Designing a minibinder against an archaeal Fe-S oxidoreductase

The target was an archaeal Fe-S oxidoreductase, or possibly one domain of it: MNQITYDLLTKICDKCGGRCCYYAKPPLTEERISILLKNGATFDDILFHSYRKLDCKSTGFCIGYDNGRCRFQAVKPETCVAGPFTFDIQNGMLEIYLKHERLCDLVTFLKENPDVYREQYELALQNIKHLVRSLPKEELTELLKVEEDSTDKVSEVPLQEVFSPDCGN

The starting design was a 79-residue minibinder: QLSFLSFNFRGFFAWVQAMENSGALDPETLEIYIRYVRRQLRRLRNYPPDDEEVREARAILEELLARLEALLEARRRFN

Structure prediction before any mutation:
Amino acid sequence: MNQITYDLLTKICDKCGGRCCYYAKPPLTEERISILLKNGATFDDILFHSYRKLDCKSTGFCIGYDNGRCRFQAVKPETCVAGPFTFDIQNGMLEIYLKHERLCDLVTFLKENPDVYREQYELALQNIKHLVRSLPKEELTELLKVEEDSTDKVSEVPLQEVFSPDCGN
Amino acid sequence: QLSFLSFNFRGFFAWVQAMENSGALDPETLEIYIRYVRRQLRRLRNYPPDDEEVREARAILEELLARLEALLEARRRFN
Repeated sequence: MNQITYDLLTKICDKCGGRCCYYAKPPLTEERISILLKNGATFDDILFHSYRKLDCKSTGFCIGYDNGRCRFQAVKPETCVAGPFTFDIQNGMLEIYLKHERLCDLVTFLKENPDVYREQYELALQNIKHLVRSLPKEELTELLKVEEDSTDKVSEVPLQEVFSPDCGN
Repeated sequence: QLSFLSFNFRGFFAWVQAMENSGALDPETLEIYIRYVRRQLRRLRNYPPDDEEVREARAILEELLARLEALLEARRRFN
């Protein structure tokens, strides 16, 4: 994604005020934990039960949320980079879902701008694939138990392709 | 609420073991982990000591602290 497109999406999220951070506990790979610790996170920010994830404040917002912005904007977890796309794994397929417009202002914009939609979708798919490859199977299993409301399926990729060597990544 | 406290510290213990196995725990990093564990043990003193979750969490953290201190001592001997 080029810098101009990234800045435009960021402005939409800034205007939104970070609604997607409400009760968000993004999963963390070992690599992501190490990156976050180098970028101002502490172990008080991280939960280590079932699957590793960022915690929430008493307000209900993700621990990374700070007055409408993310403390970790430059190093966001994979699921945060993938937003508004989410995923599930069913019947040997990696299924990609898109949040409903009422949940995320980016969705309306992406639907109106197909080239930007494609760029964000490809970025999301790359980050989701990386997350799925990188999580221990036990943690991925626990993560998949979390249900996502108000999403529509937009694509699927055979899971075999997710775990196969990838010449484009 | 104290629910899942011992469960969380068991997960953190597993994280420490993974970092140890990968060779990522140099002396400076070990000191950061030790300070965190000691801080959590101090925080537990603010809770009822007879609570089952508190006792379990303290036991996990005390075992982890002993392991981290032994690792730090071993690293200093070979540096």

The site comprised the target's helical residues E30, I33, S34, L37, F43 and D44, and its loop residues I46, L47, F48, H49 and R52. The binder met this surface with helices 1 and 2. All structures and outcomes below were computed, and none was tested by experiment. Each step was compared with the incumbent, the best design up to that point.

Step 1. A18->R/I32->T gave a binder that was likely looser than the incumbent. Binder A18, in helix 1, had only grazed target E30, and I32, in helix 2, had made no stable contact. The variant could not be placed reliably, so neither substitution could be singled out.

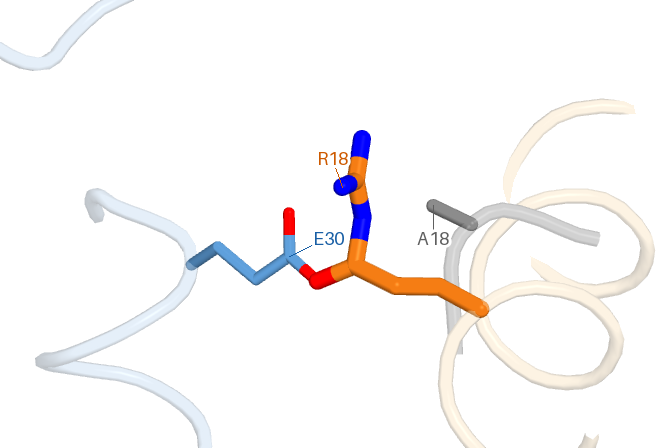
A18->R beside target E30, with the old side chain in gray, the new one in orange and target residues in blue. Dashes in these pictures mark polar contacts in a single prediction; the description keeps to bonds found in a majority of the models.

Step 2. M19->Q/Y33->Q brought a large predicted loss of affinity. Binder M19, in helix 1, had brushed target S34, while Y33, in helix 2, had rested against target F43. No dependable pose emerged. Both substitutions traded nonpolar surface for an amide, and their effects could not be separated here.

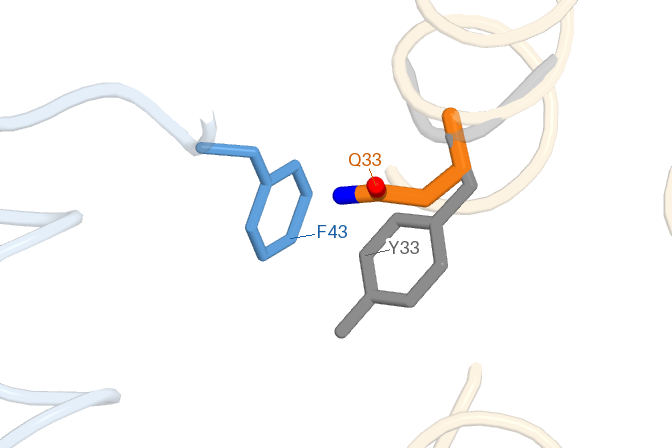
Y33->Q near target F43, with the variant laid onto the earlier design's pose.

Step 3. A14->E was predicted to make a much poorer binder, with an uncertain placement. Binder A14, in helix 1, had no lasting target contact, so the contacts did not explain the result. A larger, charged side chain may have disturbed the binder's own packing.

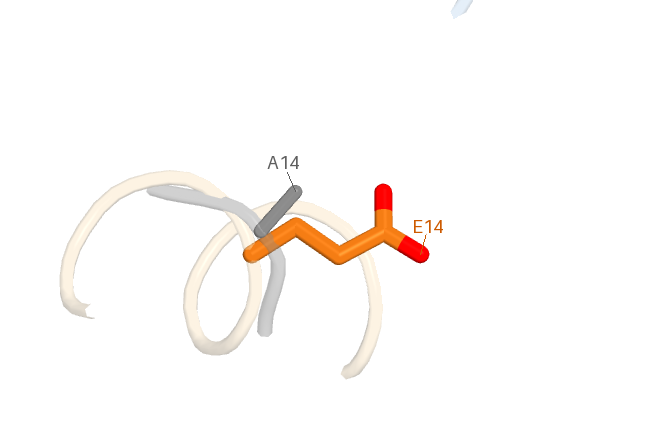
A14->E, with no target residue close enough to draw.

Step 4. With R67->F, engagement with the target likely remained steady. Neither arginine nor phenylalanine at this helix 3 position held a target contact. Elsewhere, binder F4 settled against target H49 without evident benefit. The starting design remained the incumbent.

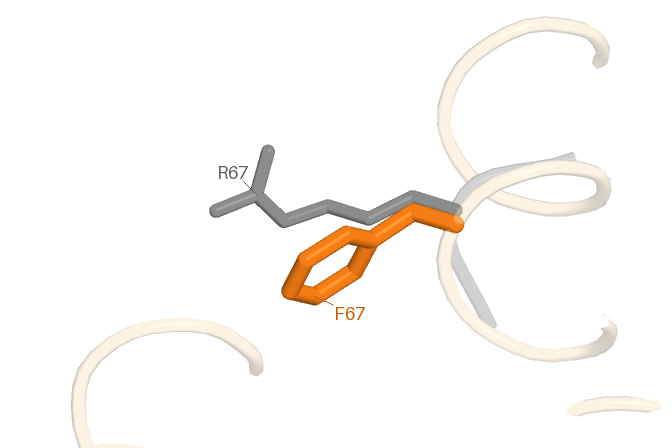
R67->F, with no target residue within drawing range.

Step 5. M19->L/R39->D likely bound far more loosely than the incumbent. Binder R39, in helix 2, had formed a salt bridge with target D44, and the variant had no reliable pose. Aspartate would face a like charge there, a plausible cause, although the change at M19, near target S34, could also have contributed.

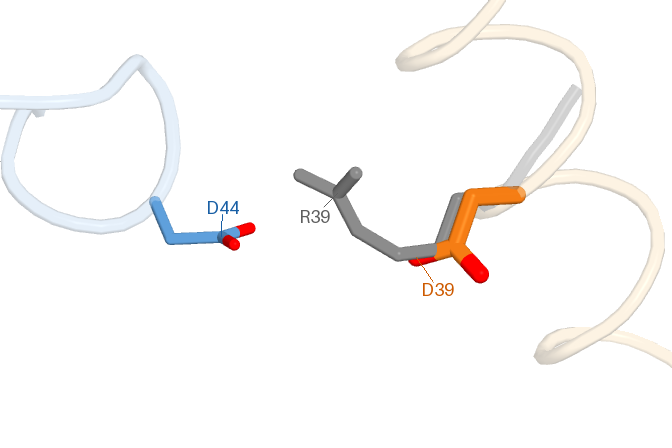
R39->D near target D44, with the variant superposed on the earlier design's pose.

Step 6. F4->Y/D51->H produced a predicted gain of affinity. Both positions lay in binder loops, and neither had held a steady target contact. Y4 now leaned on target H49, while H51 still made none. Ring packing against histidine may have helped, but F4 had reached H49 in step 4 without a gain, and removing the charge at binder position 51 might also have mattered. Both substitutions were carried forward in the new incumbent.

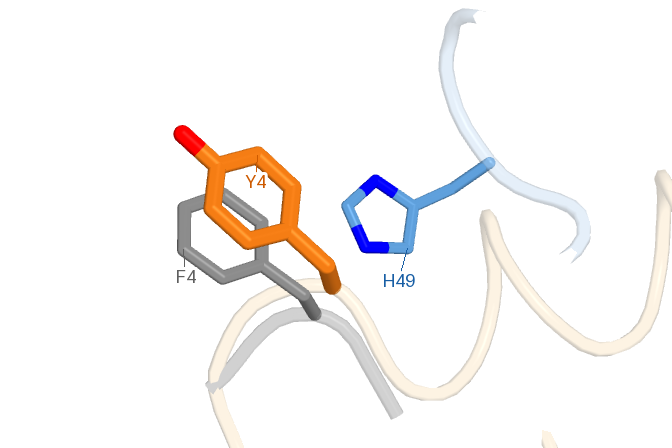
F4->Y beside target H49.

Step 7. Y33->Q alone made a much poorer binder in the prediction. Binder Y33 had packed against target F43, whereas the glutamine variant found no convincing pose. This substitution was thus damaging even without its partner from step 2, probably because a flexible amide cannot cover a phenyl ring as tyrosine does.

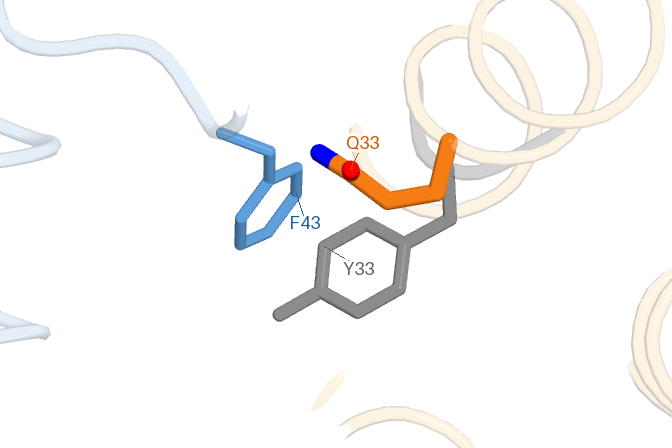
Y33->Q near target F43, with the variant overlaid on the earlier design's pose.

Step 8. With A18->R alone, engagement likely faded. Where alanine had scarcely reached target E30, arginine packed against it and formed a salt bridge, but also came close to target R52. Repulsion from R52 may have outweighed the new ion pair. An added charge has to suit all of its neighbors.

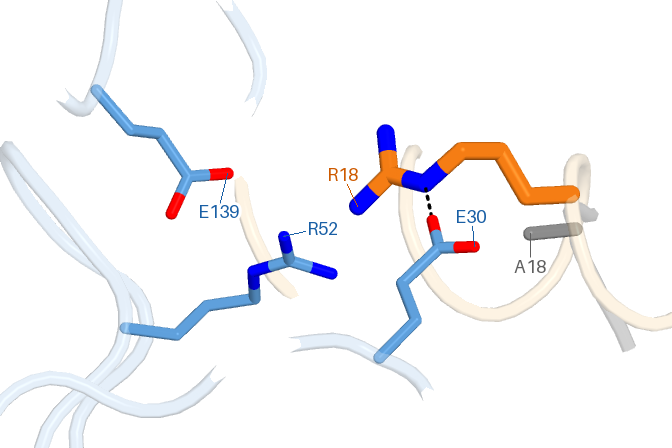
A18->R with target E30, R52 and E139.

Step 9. V16->A left the binder likely far looser than the incumbent, and without a trustworthy pose. Binder V16, in helix 1, had made no stable target contact, so no lost contact accounted for this. Valine may have supported the binder's core, where alanine would leave a gap.

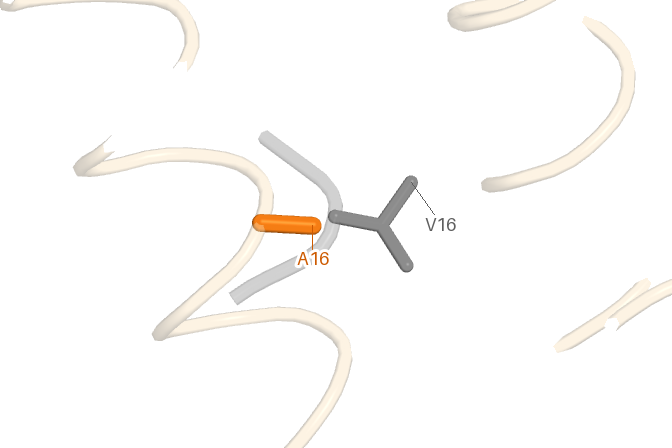
V16->A, with no target residue near enough to show.

Step 10. For N8->M/Y33->F, the prediction was a large loss of affinity. Binder N8, in helix 1, had hydrogen-bonded to the backbone of target F48 and packed on H49. Methionine lacks the amide for that bond, and phenylalanine kept the ring that had met target F43 but dropped its hydroxyl. With no reliable pose, either change could have been responsible.

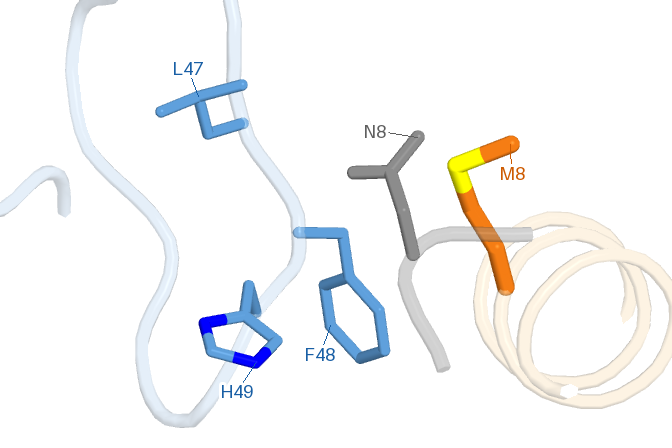
N8->M with target L47, F48 and H49.

Step 11. R39->S/R42->A was expected to make a poorer binder. Serine gave up the salt bridge from binder position 39 to target D44, while position 42, also in helix 2, had no steady contact before or after. Binder N8 gained packing on target F48, apparently too little to compensate. The missing bridge was the likeliest cause, though both substitutions removed positive charge.

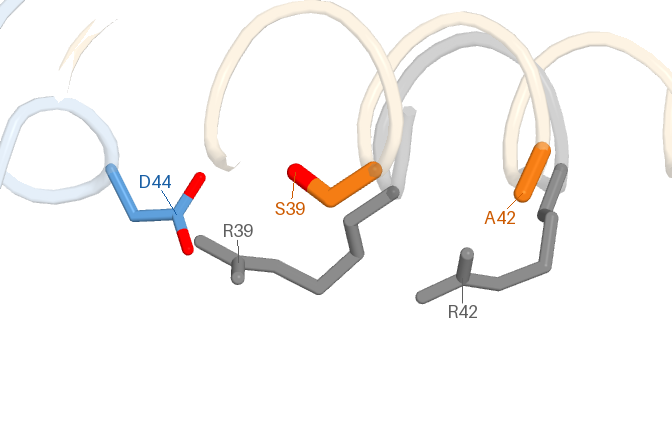
R39->S/R42->A with target D44.

Step 12. With W15->V/Y33->L, engagement likely fell sharply. Binder W15, in helix 1, had spread across target E30, I33, F43 and F48, and Y33 had also lain on F43. The variant could not be placed with confidence. Smaller aliphatic side chains probably left this largely hydrophobic patch underfilled, though the share of each was unknown.

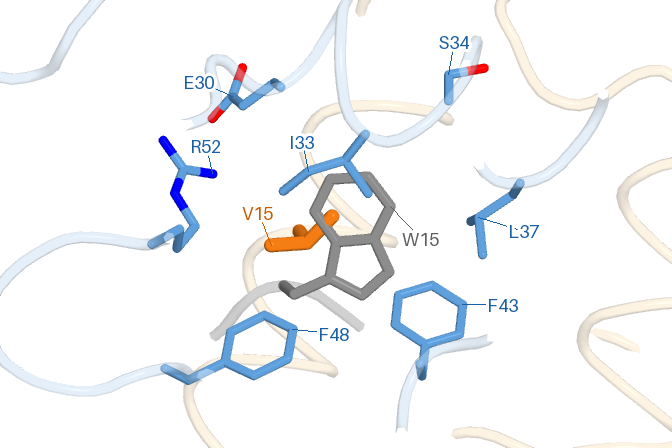
W15->V with target E30, I33, S34, L37, F43, F48 and R52.

Step 13. F7->Y/R39->K was likely on par with the incumbent. Binder F7, in helix 1, had packed on target H49 and S50; tyrosine did the same and added a hydrogen bond to the S50 backbone. K39 preserved the salt bridge with target D44, suggesting that either positive residue could serve. Neither substitution was kept.

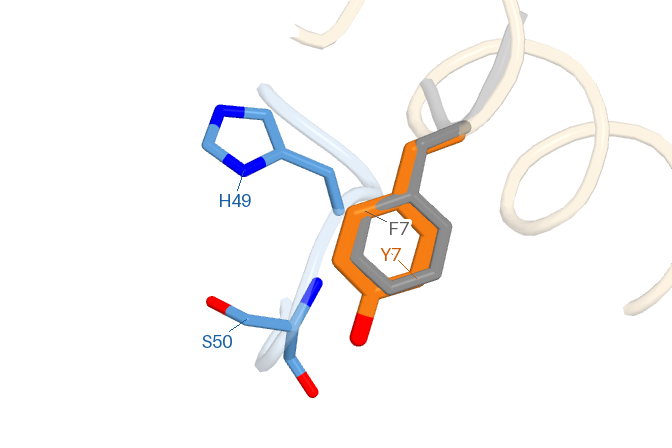
F7->Y with target H49 and S50.

Step 14. N8->Q/Y33->D led to a large predicted drop in affinity, and no credible pose. Glutamine lengthened the side chain that had bonded to the backbone of target F48, perhaps overshooting it. Aspartate put a charge where a ring had covered target F43. Given step 7, losing that ring might have sufficed.

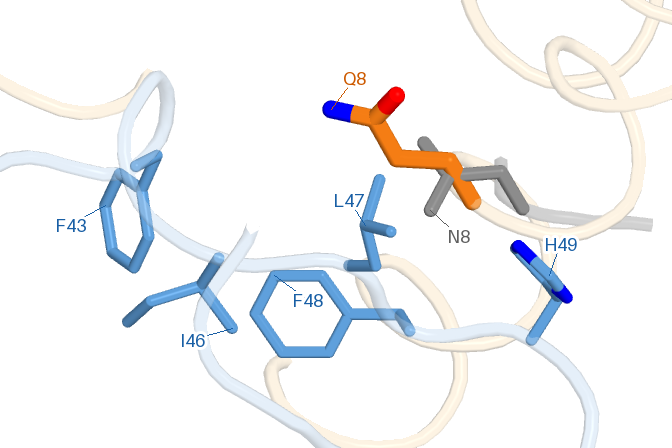
N8->Q with target F43 and I46 through H49, the variant laid onto the earlier design's pose.

Step 15. G11->V made a far poorer binder, according to the model. Binder G11, in helix 1, had lightly touched target F48, and the valine variant had no dependable placement. Glycine probably left room for the F48 ring, which a branched side chain would crowd.

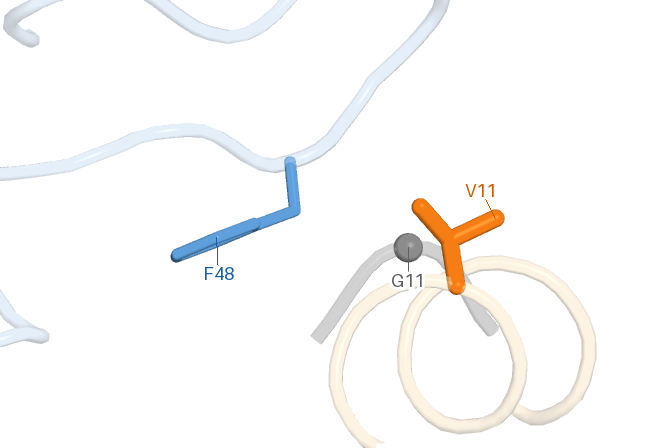
G11->V beside target F48.

Step 16. With F7->A, engagement likely intensified greatly. The binder's phenylalanine had packed on target H49 and S50, whereas alanine only skimmed F48 and H49, so added contact at this position was not the explanation. A bulky ring, whether phenylalanine or the tyrosine of step 13, may have kept helix 1 from seating well against the target loop. This variant became the incumbent.

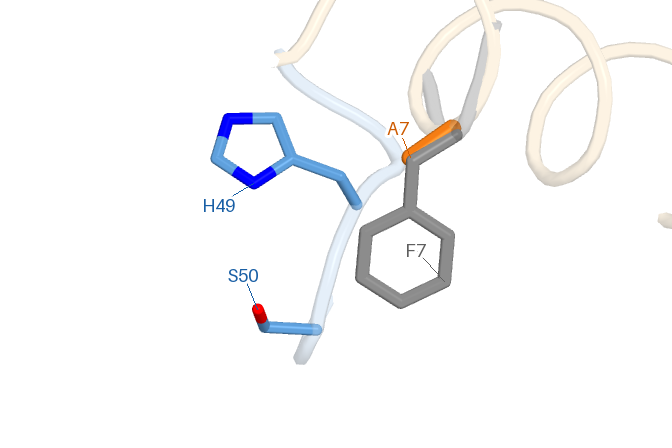
F7->A with target H49 and S50.

Step 17. Y33->Q, now combined with A7, was likely far looser than the incumbent. This time a pose was obtained, and binder Q33 still touched target F43. Contact alone was evidently not enough, presumably because glutamine lacks tyrosine's broad aromatic face.

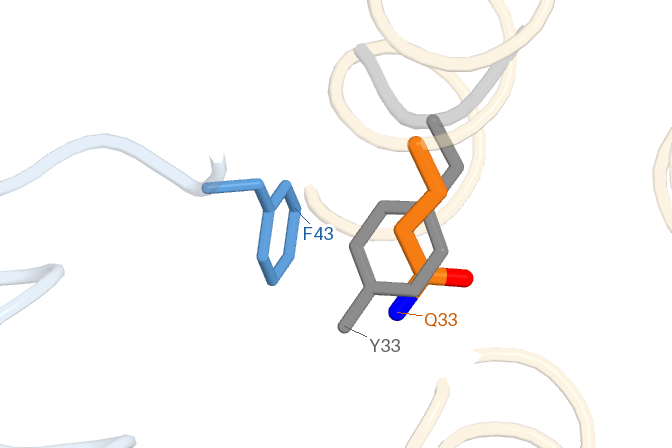
Y33->Q beside target F43.

The best design overall came from step 16 and carried F4->Y/F7->A/D51->H: QLSYLSANFRGFFAWVQAMENSGALDPETLEIYIRYVRRQLRRLRNYPPDHEEVREARAILEELLARLEALLEARRRFN

Its interface was modelled with confidence, and it was predicted to bind far better than the start. In this model, binder M19 also packed on target E30, and binder Q40 hydrogen-bonded to target D44.

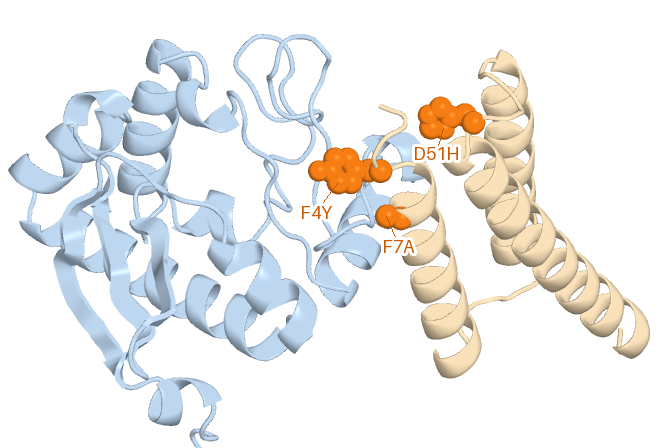
The whole final complex, with the target in pale blue, the binder in pale orange and the side chains that differ from the start as orange spheres.

The predictions favored aromatic cover for the target's hydrophobic patch: binder F12 and W15 on F43 and F48, with W15 also reaching I33, and binder Y33 and Y36 on F43. Only Y33 among these was tested alone, and every variant that replaced it fared far worse. Target D44 was best met by positive side chains, arginine or lysine at binder position 39 alongside R43.

Along the target's F48 and H49 loop, the predictions favored small binder residues, alanine at 7 and glycine at 11. The best design also kept N8 for its backbone hydrogen bond and had Y4 against H49, though neither was tested in isolation. The binder changes to avoid were bulk at 7 or 11, arginine at 18 near target R52, loss of positive charge at 39, and A14->E or V16->A, which were predicted to be costly even without a steady target contact.